# Reading mutations in a minibinder for bacterial methionine–tRNA ligase

Target, bacterial methionine–tRNA ligase: MSHHSNIIDFNDFTKVRMHAGTIITAIMNHKARKPAYVLEIDFGDLGIKTSSAQITEHYSPDDLIGCQIIAVMNFMPKNIAGITSEVLVLACVSKENGTILLHPSKQVPNGSPVL

Starting binder, 93 residues: MSIYEELLKKLEKVLKEPNEENRRKFRLITIEVINILKGKALKLSKKEVKALIKANEKFLKNAEKTEKDPKKKEIAVSHAKSSIRALEKILKQ

Predicted structure:
């Protein structure tokens, strides 16, 4: 019973809408208590969306601009340090490497869904 | 028309009508061109790569002169500087 509490069904997975997008801008949000970038991300036909992301430790704007990422697109937008963050950019987090972005292994059209 | 020529046309549109829509279109095609060049799917001459660098320098100067919103200006300037550095690396390969 308790060991099954972490098991989801497929319907739970399909509720999370994830898509590939290309970062087109990255600027520092100096109002944030912890360093964060304000990102514009092109999701093709799904539009250009803004995200606040704490990925400043290992990534410069040069590393980010033009890079494809994966984001969750169906959260309620949140105001984070004066920025409306519309999507959640996905990353792997570890003590060894910090926060490291997920990318498609090959280029895909912007807006491509994760299924 | 080549994607290189399309980029140059979008620059001229920004210079004539410096608004956020036109600046965003220029930023988007610039990213596309740089990614294609990095992936070696397109070969441009050194002269053509230098022209792309100059295009981004003009875009940067135009944004500094014409954009009054500090955040939009920072976006345009930061993008142009990053694009120039990427193109300079390509030029040296």
């Amino acid at each position: 019973m308790s060991h099954h509490s972490n098991i989801i069904d497929f319907n739970d997975f399909t509720k999370v809408r994830m898509h590939a997008g290309t970062i087109i801008t990255a600027i520092m949000n100096h109002k944030a208590r912890k360093p964060a970038y304000v990102l514009e991300i092109d999701f093709g036909d799904l539009g250009i969306k803004t995200s606040s992301a704490q990925i400043t430790e290992h990534y410069s704007p040069d590393d980010l601009i033009g890079c494809q990422i994966i984001a969750v697109m169906n959260f309620m937008p949140k105001n984070i340090a004066g920025i409306t963050s519309e999507v959640l950019v996905l990353a792997c987090v570890s003590k060894e490497n910090g926060t490291i972005l997920l990318h498609p292994s090959k280029q895909v059209p912007n807006g491509s869904p994760v299924l | 028309m080549s994607i290189y020529e399309e980029l140059l046309k979008k620059l001229e549109k920004v210079l004539k009508e410096p608004n956020e829509e036109n600046r965003r279109k220029f930023r988007l095609i610039t990213i596309e061109v740089i990614n294609i060049l990095k992936g070696k799917a397109l070969k441009l001459s050194k002269k053509e790569v230098k022209a792309l660098i100059k295009a981004n320098e003009k875009f940067l100067k135009n944004a500094e002169k014409t954009e009054k919103d500090p955040k939009k200006k920072e976006i345009a300037v930061s993008h142009a500087k990053s694009s120039i550095r990427a193109l300079e690396k390509i030029l040296k390969q």

The target site combines nonpolar residues (Ile24, Ile27, Ile48, Ile65) with acidic ones (Glu40, Asp42, Asp62, Asp63), and the binder meets it with helices 2 and 4. All structures and binding effects here are computed rather than measured, and may be mistaken. Each trial mutates the current lead, the best binder so far.

## Trial 1: Ile31Ser and Ile75Leu

Problem: Imagine the starting binder with Ile31Ser and Ile75Leu. How would its affinity compare?

Solution: Predicted affinity is comparable, so neither mutation is kept. On helix 2, Ser31 gives up packing against target Ile65 but hydrogen-bonds to the backbone of target Ile24, perhaps an even trade. On helix 4, Leu75 preserves the contacts with target Thr25 and Ile27.

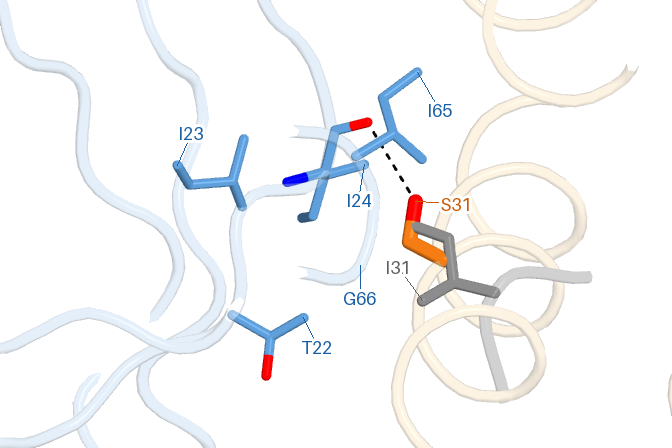
Ile31Ser near target Ile24 and Ile65, with the old side chain gray, the new one orange and target residues blue. The close-ups each come from a single predicted structure, whose polar contacts are dashed; the discussion ignores those that don't recur across predictions.

## Trial 2: Leu28Val and Arg85Lys

Problem: Is the variant with Leu28Val and Arg85Lys worth pursuing for binding?

Solution: Yes, it is predicted to bind far better and becomes the current lead. The shorter Val28 on helix 2 stays against target Asp42 and exchanges target Ile24 for Ile48. Lys85 on helix 4 retains the salt bridge to target Asp62. Valine may fit these strands more comfortably, though neither mutation is tested alone.

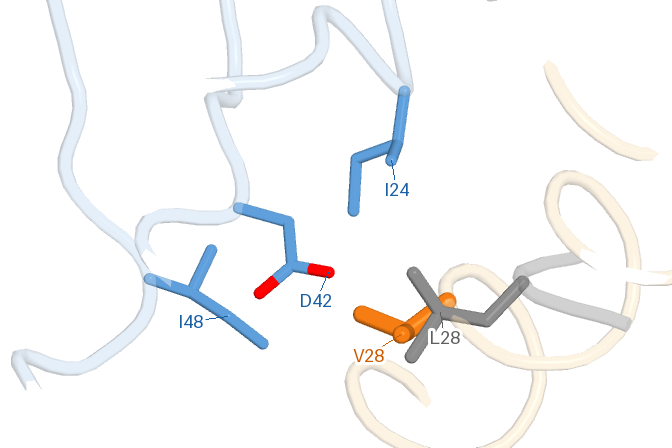
Leu28Val with target Ile24, Asp42 and Ile48.

## Trial 3: Ile31Ala and Ala41Lys

Problem: What happens to binding with Ile31Ala and Ala41Lys?

Solution: Predicted binding improves greatly, and both mutations carry forward. Ala31 still meets target Ile24 but leaves target Ile65, while binder Ile34 gains packing against target Ile65 and Gly66. A small nonpolar side chain may let helix 2 settle better. Loop residue 41, previously without a lasting contact, now grazes target Gln107.

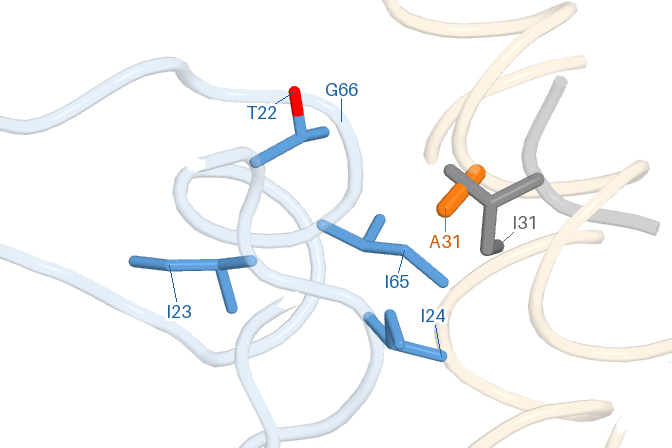
Ile31Ala with target Ile24, Ile65 and Gly66.

## Trial 4: Lys41His and His79Phe

Problem: With Lys41His and His79Phe, does the variant bind less well than the current lead?

Solution: Yes, modelled binding is weaker, so the lead stands. His41 rests more fully against target Gln107. On helix 4, Phe79 packs against target Ile24 and Ile65 but cannot form histidine's hydrogen bond to the Ile24 backbone. This spot may suit a larger ring poorly.

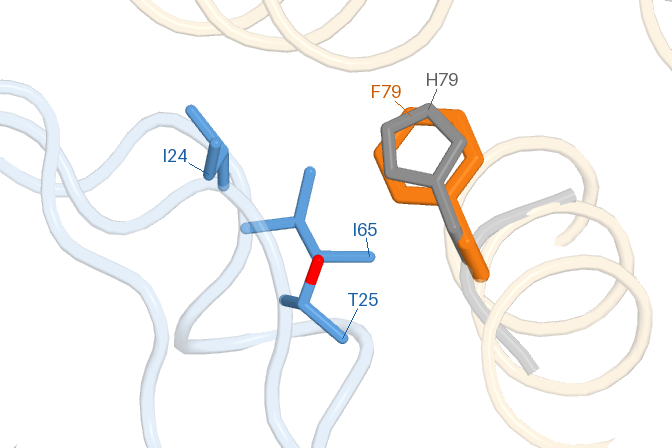
His79Phe with target Ile24, Thr25 and Ile65.

## Trial 5: Ile75Gly and Ser82Val

Problem: Suppose a binder differs from the current lead only by Ile75Gly and Ser82Val. How does its affinity compare?

Solution: Expected affinity is far lower, and the pair is dropped. Gly75 has no side chain to cover target Ile27, and binder Glu74 and Ser78 lose that contact too. Further along helix 4, Val82 adds target Asp62 and Ile65 to serine's contact with Pro61. Lost packing, glycine's flexibility and crowding at 82 could all contribute.

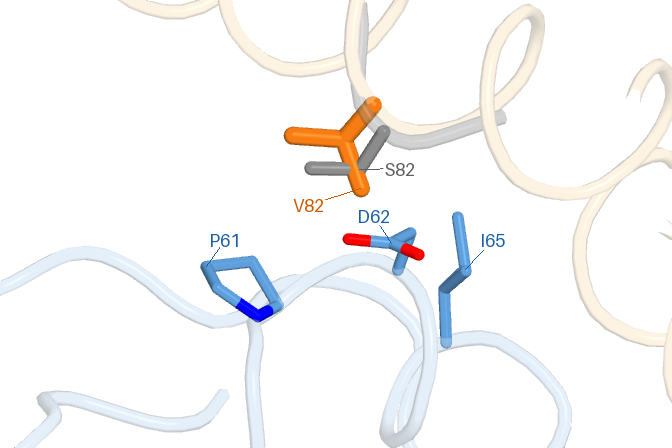
Ser82Val with target Pro61, Asp62 and Ile65.

## Trial 6: Glu74Ser and Ser82Leu

Problem: Are Glu74Ser and Ser82Leu worth pursuing together?

Solution: No, predicted binding is far worse, and the lead stays. Ser74 only skims target Ile27, where the longer glutamate packs. Leu82 spreads beyond target Pro61 onto Asp62 and Ile65, while binder Lys38 loses its hydrogen bond to the target Asp62 backbone. Bulk at 82 is again a suspect.

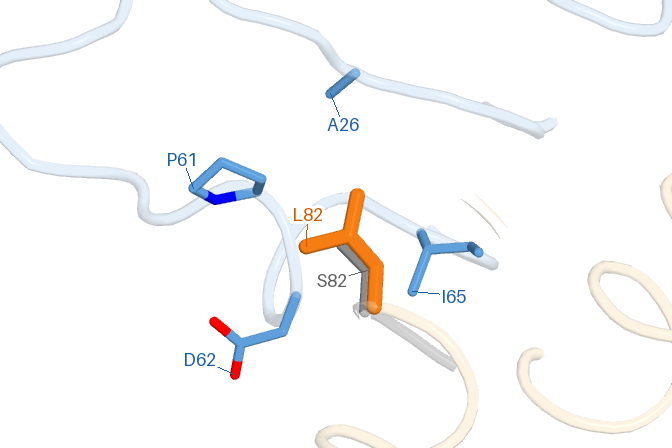
Ser82Leu with target Pro61, Asp62 and Ile65.

## Trial 7: Ile34Ser and His79Tyr

Problem: How does binding respond to Ile34Ser and His79Tyr?

Solution: Computed binding weakens sharply, so neither is kept. Ser34 on helix 2 still reaches target Ile65 but loses Gly66, and offers less nonpolar surface. Tyr79, like phenylalanine, replaces the hydrogen bond to target Ile24 with packing. Either change could be costly.

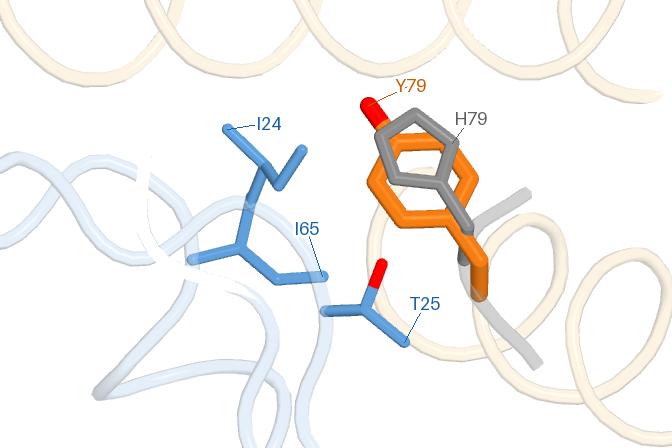
His79Tyr with target Ile24, Thr25 and Ile65.

## Trial 8: Ser83Ile and Lys89Arg

Problem: Does a variant carrying Ser83Ile and Lys89Arg bind less well than the current lead?

Solution: Yes, it is predicted to bind far less well and is set aside. On helix 4, Ile83 presses against target Ile65, which serine hardly reaches, and may displace binder Ile34 and His79, since both lose that contact. Arg89 keeps lysine's salt bridges to target Asp62 and Asp63, making it the less obvious cause.

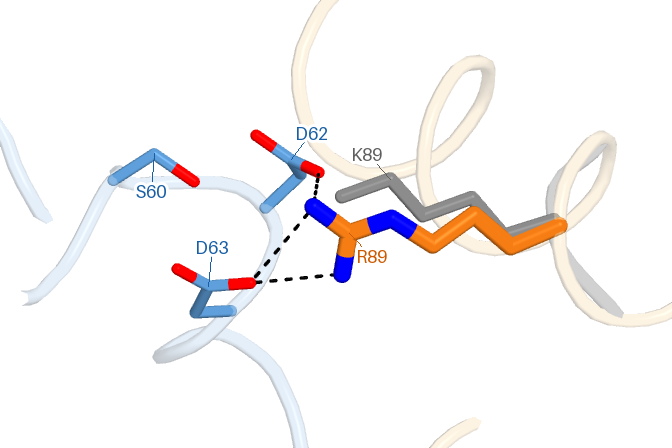
Lys89Arg with target Ser60, Asp62 and Asp63.

## Trial 9: Ile75Leu and Ala86Phe

Problem: Picture the current lead with Ile75Leu and Ala86Phe. How would affinity compare?

Solution: Modelled affinity is roughly unchanged, and the lead stands. Leu75 keeps target Ile27 and adds Thr25 and Glu40. On the same helix, Phe86 merely brushes target Asp62, as alanine does. Neither the wider contact nor the added ring brings an evident benefit.

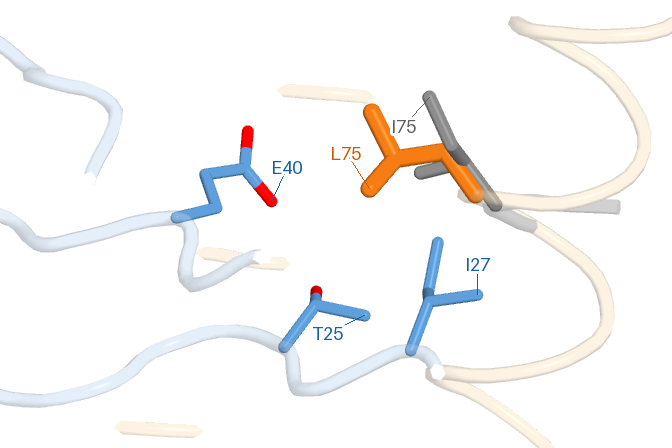
Ile75Leu with target Thr25, Ile27 and Glu40.

## Trial 10: Asn35Met and Ile36Arg

Problem: Is the combination of Asn35Met and Ile36Arg worth pursuing?

Solution: Yes, it is predicted to bind better and becomes the current lead. Met35 on helix 2 gives up asparagine's hydrogen bond to the target Gly66 backbone but lies across target Thr22, Gly66, Gln68 and Gln107, keeping its own backbone bond to Gln107. Position 36 only grazes target Gln107 before and after, so methionine's flexible reach is the likelier explanation.

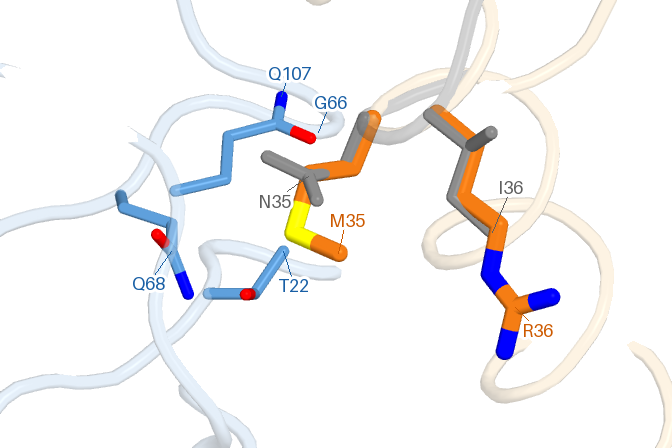
Asn35Met and Ile36Arg with target Thr22, Gly66, Gln68 and Gln107.

## Trial 11: Arg36Val and His79Phe

Problem: What happens to binding if we choose Arg36Val and His79Phe?

Solution: Predicted binding gets weaker, and both are dropped. Position 36 remains on the fringe of target Gln107. Phe79 adds target Ile65 to histidine's packing against Ile24. His79 shows no hydrogen bond to the target in this lead, so ring size may explain the recurring losses better than a missing bond.

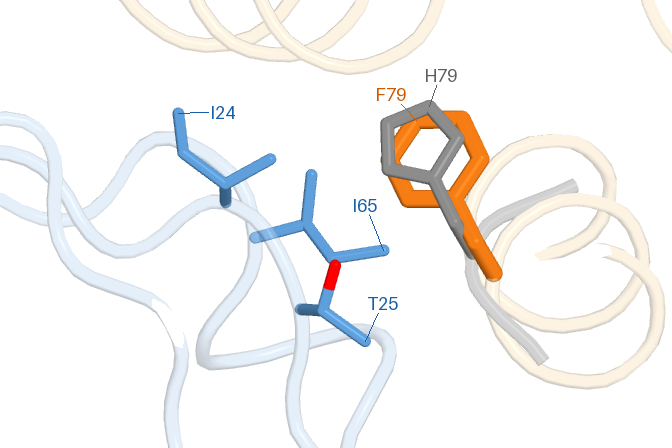
His79Phe with target Ile24, Thr25 and Ile65.

## Trial 12: Arg36Leu and Ser82Ala

Problem: Do Arg36Leu and Ser82Ala make the current lead bind less well?

Solution: No, the variant is expected to bind about as well, though the lead stays. Leu36, like arginine, scarcely meets target Gln107. Ala82 keeps serine's contact with target Pro61, suggesting that small size matters more here than the hydroxyl.

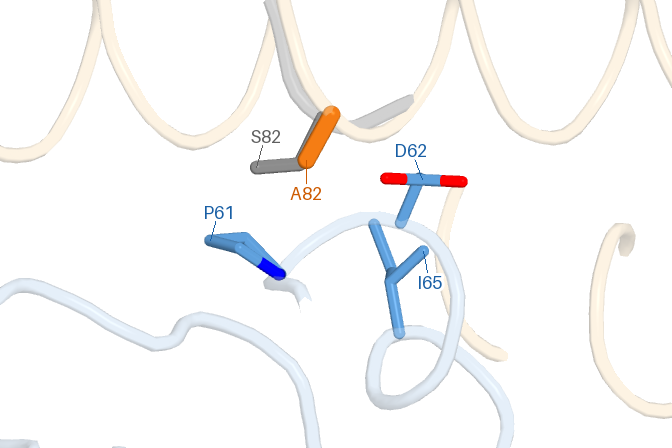
Ser82Ala with target Pro61, Asp62 and Ile65.

## Trial 13: Arg27Ala and Lys38Ile

Problem: Imagine adding Arg27Ala and Lys38Ile to the current lead. How would affinity compare?

Solution: Predicted affinity is far lower, so the pair is discarded. Ala27 loses the salt bridge to target Glu40, and Ile38 cannot make lysine's hydrogen bonds to the backbone of target Asp62, Asp63 and Ile65. Helix 2 thus sheds two positive charges that probably suit this acidic site.

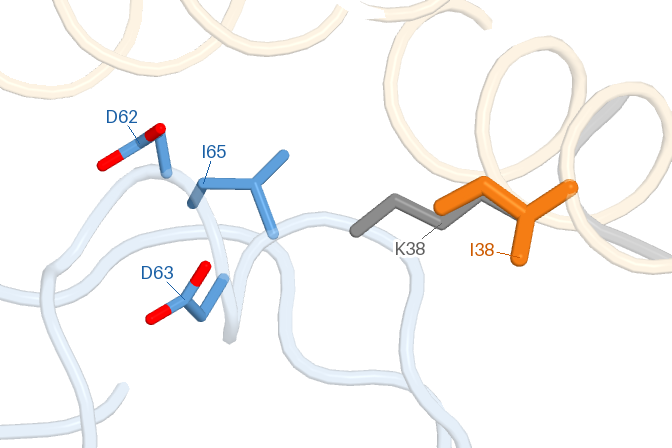
Lys38Ile with target Asp62, Asp63 and Ile65.

## Trial 14: Ile75Phe and Ser82Ile

Problem: Is a binder with Ile75Phe and Ser82Ile worth pursuing?

Solution: No, computed binding is worse, and the lead holds. Phe75 extends from target Ile27 to Thr25 and Glu40, as leucine does without apparent harm. Ile82 reaches past target Pro61 to Asp62 and Ile65, echoing valine and leucine there and again suggesting crowding.

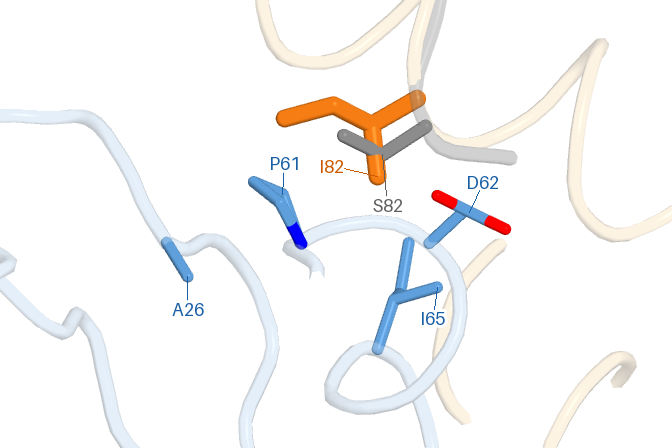
Ser82Ile with target Pro61, Asp62 and Ile65.

## Trial 15: Met35Ile and Ala86Gln

Problem: What do Met35Ile and Ala86Gln do to binding?

Solution: Predicted binding becomes much weaker, and neither is kept. In the lead, Met35 spans target Thr22, Gly66, Gln68 and Gln107, while Ala86 skims target Asp62 and Ile65. Branched isoleucine may lack methionine's reach, but the variant cannot be placed reliably on the target, so contacts cannot explain the result.

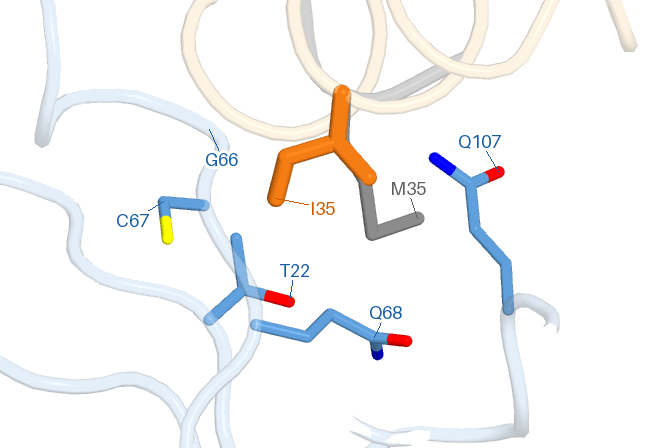
Met35Ile, laid onto the earlier design's pose, with target Thr22, Gly66, Gln68 and Gln107.

## Trial 16: Lys38Leu and Ile75Val

Problem: Does the variant with Lys38Leu and Ile75Val bind less well than the current lead?

Solution: No, modelled binding is about the same, and the lead remains. Val75 preserves packing against target Ile27. Leu38 forfeits lysine's hydrogen bonds to the target backbone, so these appear dispensable. The loss in trial 13 may instead reflect Arg27Ala, or isoleucine's branching at 38.

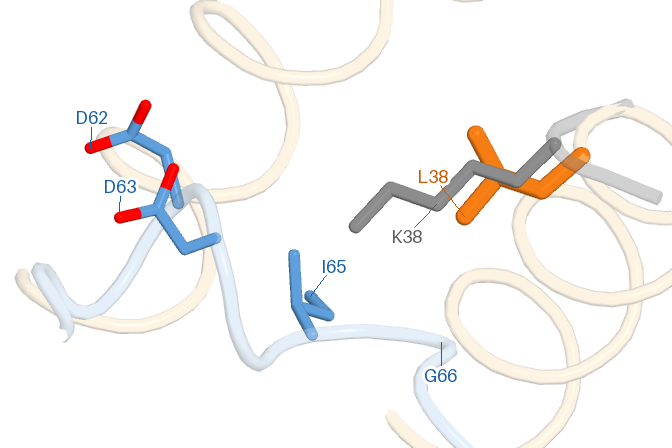
Lys38Leu with target Asp62, Asp63, Ile65 and Gly66.

## Trial 17: Met35Lys and His79Met

Problem: Suppose the current lead carries Met35Lys and His79Met. How does its affinity compare?

Solution: Predicted affinity is comparable, so the lead is unchanged. Lys35 reproduces methionine's contacts, plausibly because it too is long and unbranched. Met79 moves from target Ile24 to Thr25, Ala26, Ile27 and Ile65, while binder Glu74, Ile75 and Ser78 lose target Ile27. These changes may offset each other.

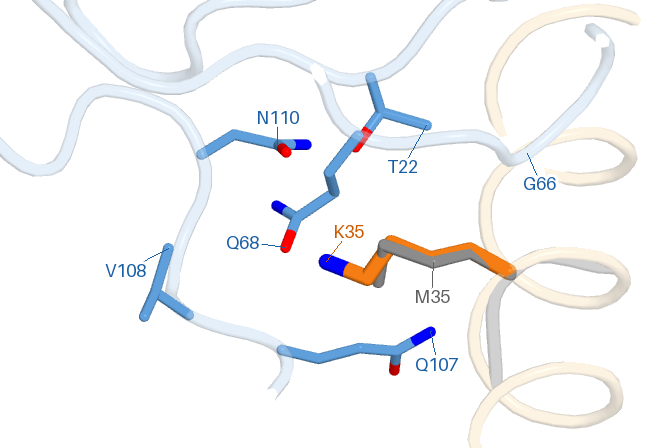
Met35Lys with target Thr22, Gly66, Gln68 and Gln107.

## What this target wants from a binder

The best design comes from trial 10. It carries Leu28Val, Ile31Ala, Asn35Met, Ile36Arg, Ala41Lys and Arg85Lys, and is predicted to bind far better than the start, with a confidently modelled interface.

Its sequence: MSIYEELLKKLEKVLKEPNEENRRKFRVITAEVIMRLKGKKLKLSKKEVKALIKANEKFLKNAEKTEKDPKKKEIAVSHAKSSIKALEKILKQ

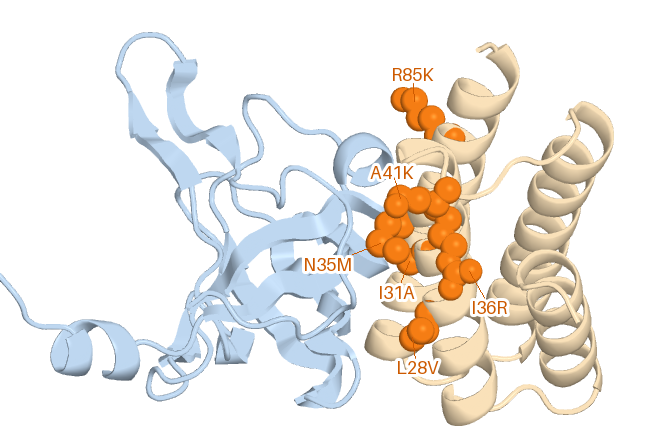
The final complex, with the target pale blue, the binder pale orange and side chains that differ from the start as orange spheres.

Because mutations come in pairs, preferences at single positions are inferences. On binder helix 2, the predictions favor compact Val28 and Ala31 against target Ile48 and Ile24, nonpolar Ile34 against target Ile65, and a long, unbranched residue at 35 reaching target Gln68 and Gln107. Binder Arg27 seems worth keeping opposite target Glu40, although trial 1 loses that salt bridge without a net cost.

On binder helix 4, they favor an aliphatic residue at 75, flanked by Glu74 and Ser78, over target Ile27. Histidine or methionine suits 79, serine or alanine suits 82 beside target Pro61, and lysines at 85 and 89 complement target Asp62 and Asp63. They disfavor variants with glycine at 75, phenylalanine or tyrosine at 79, or added bulk at 82 or 83, even when the larger side chain touches more of the target.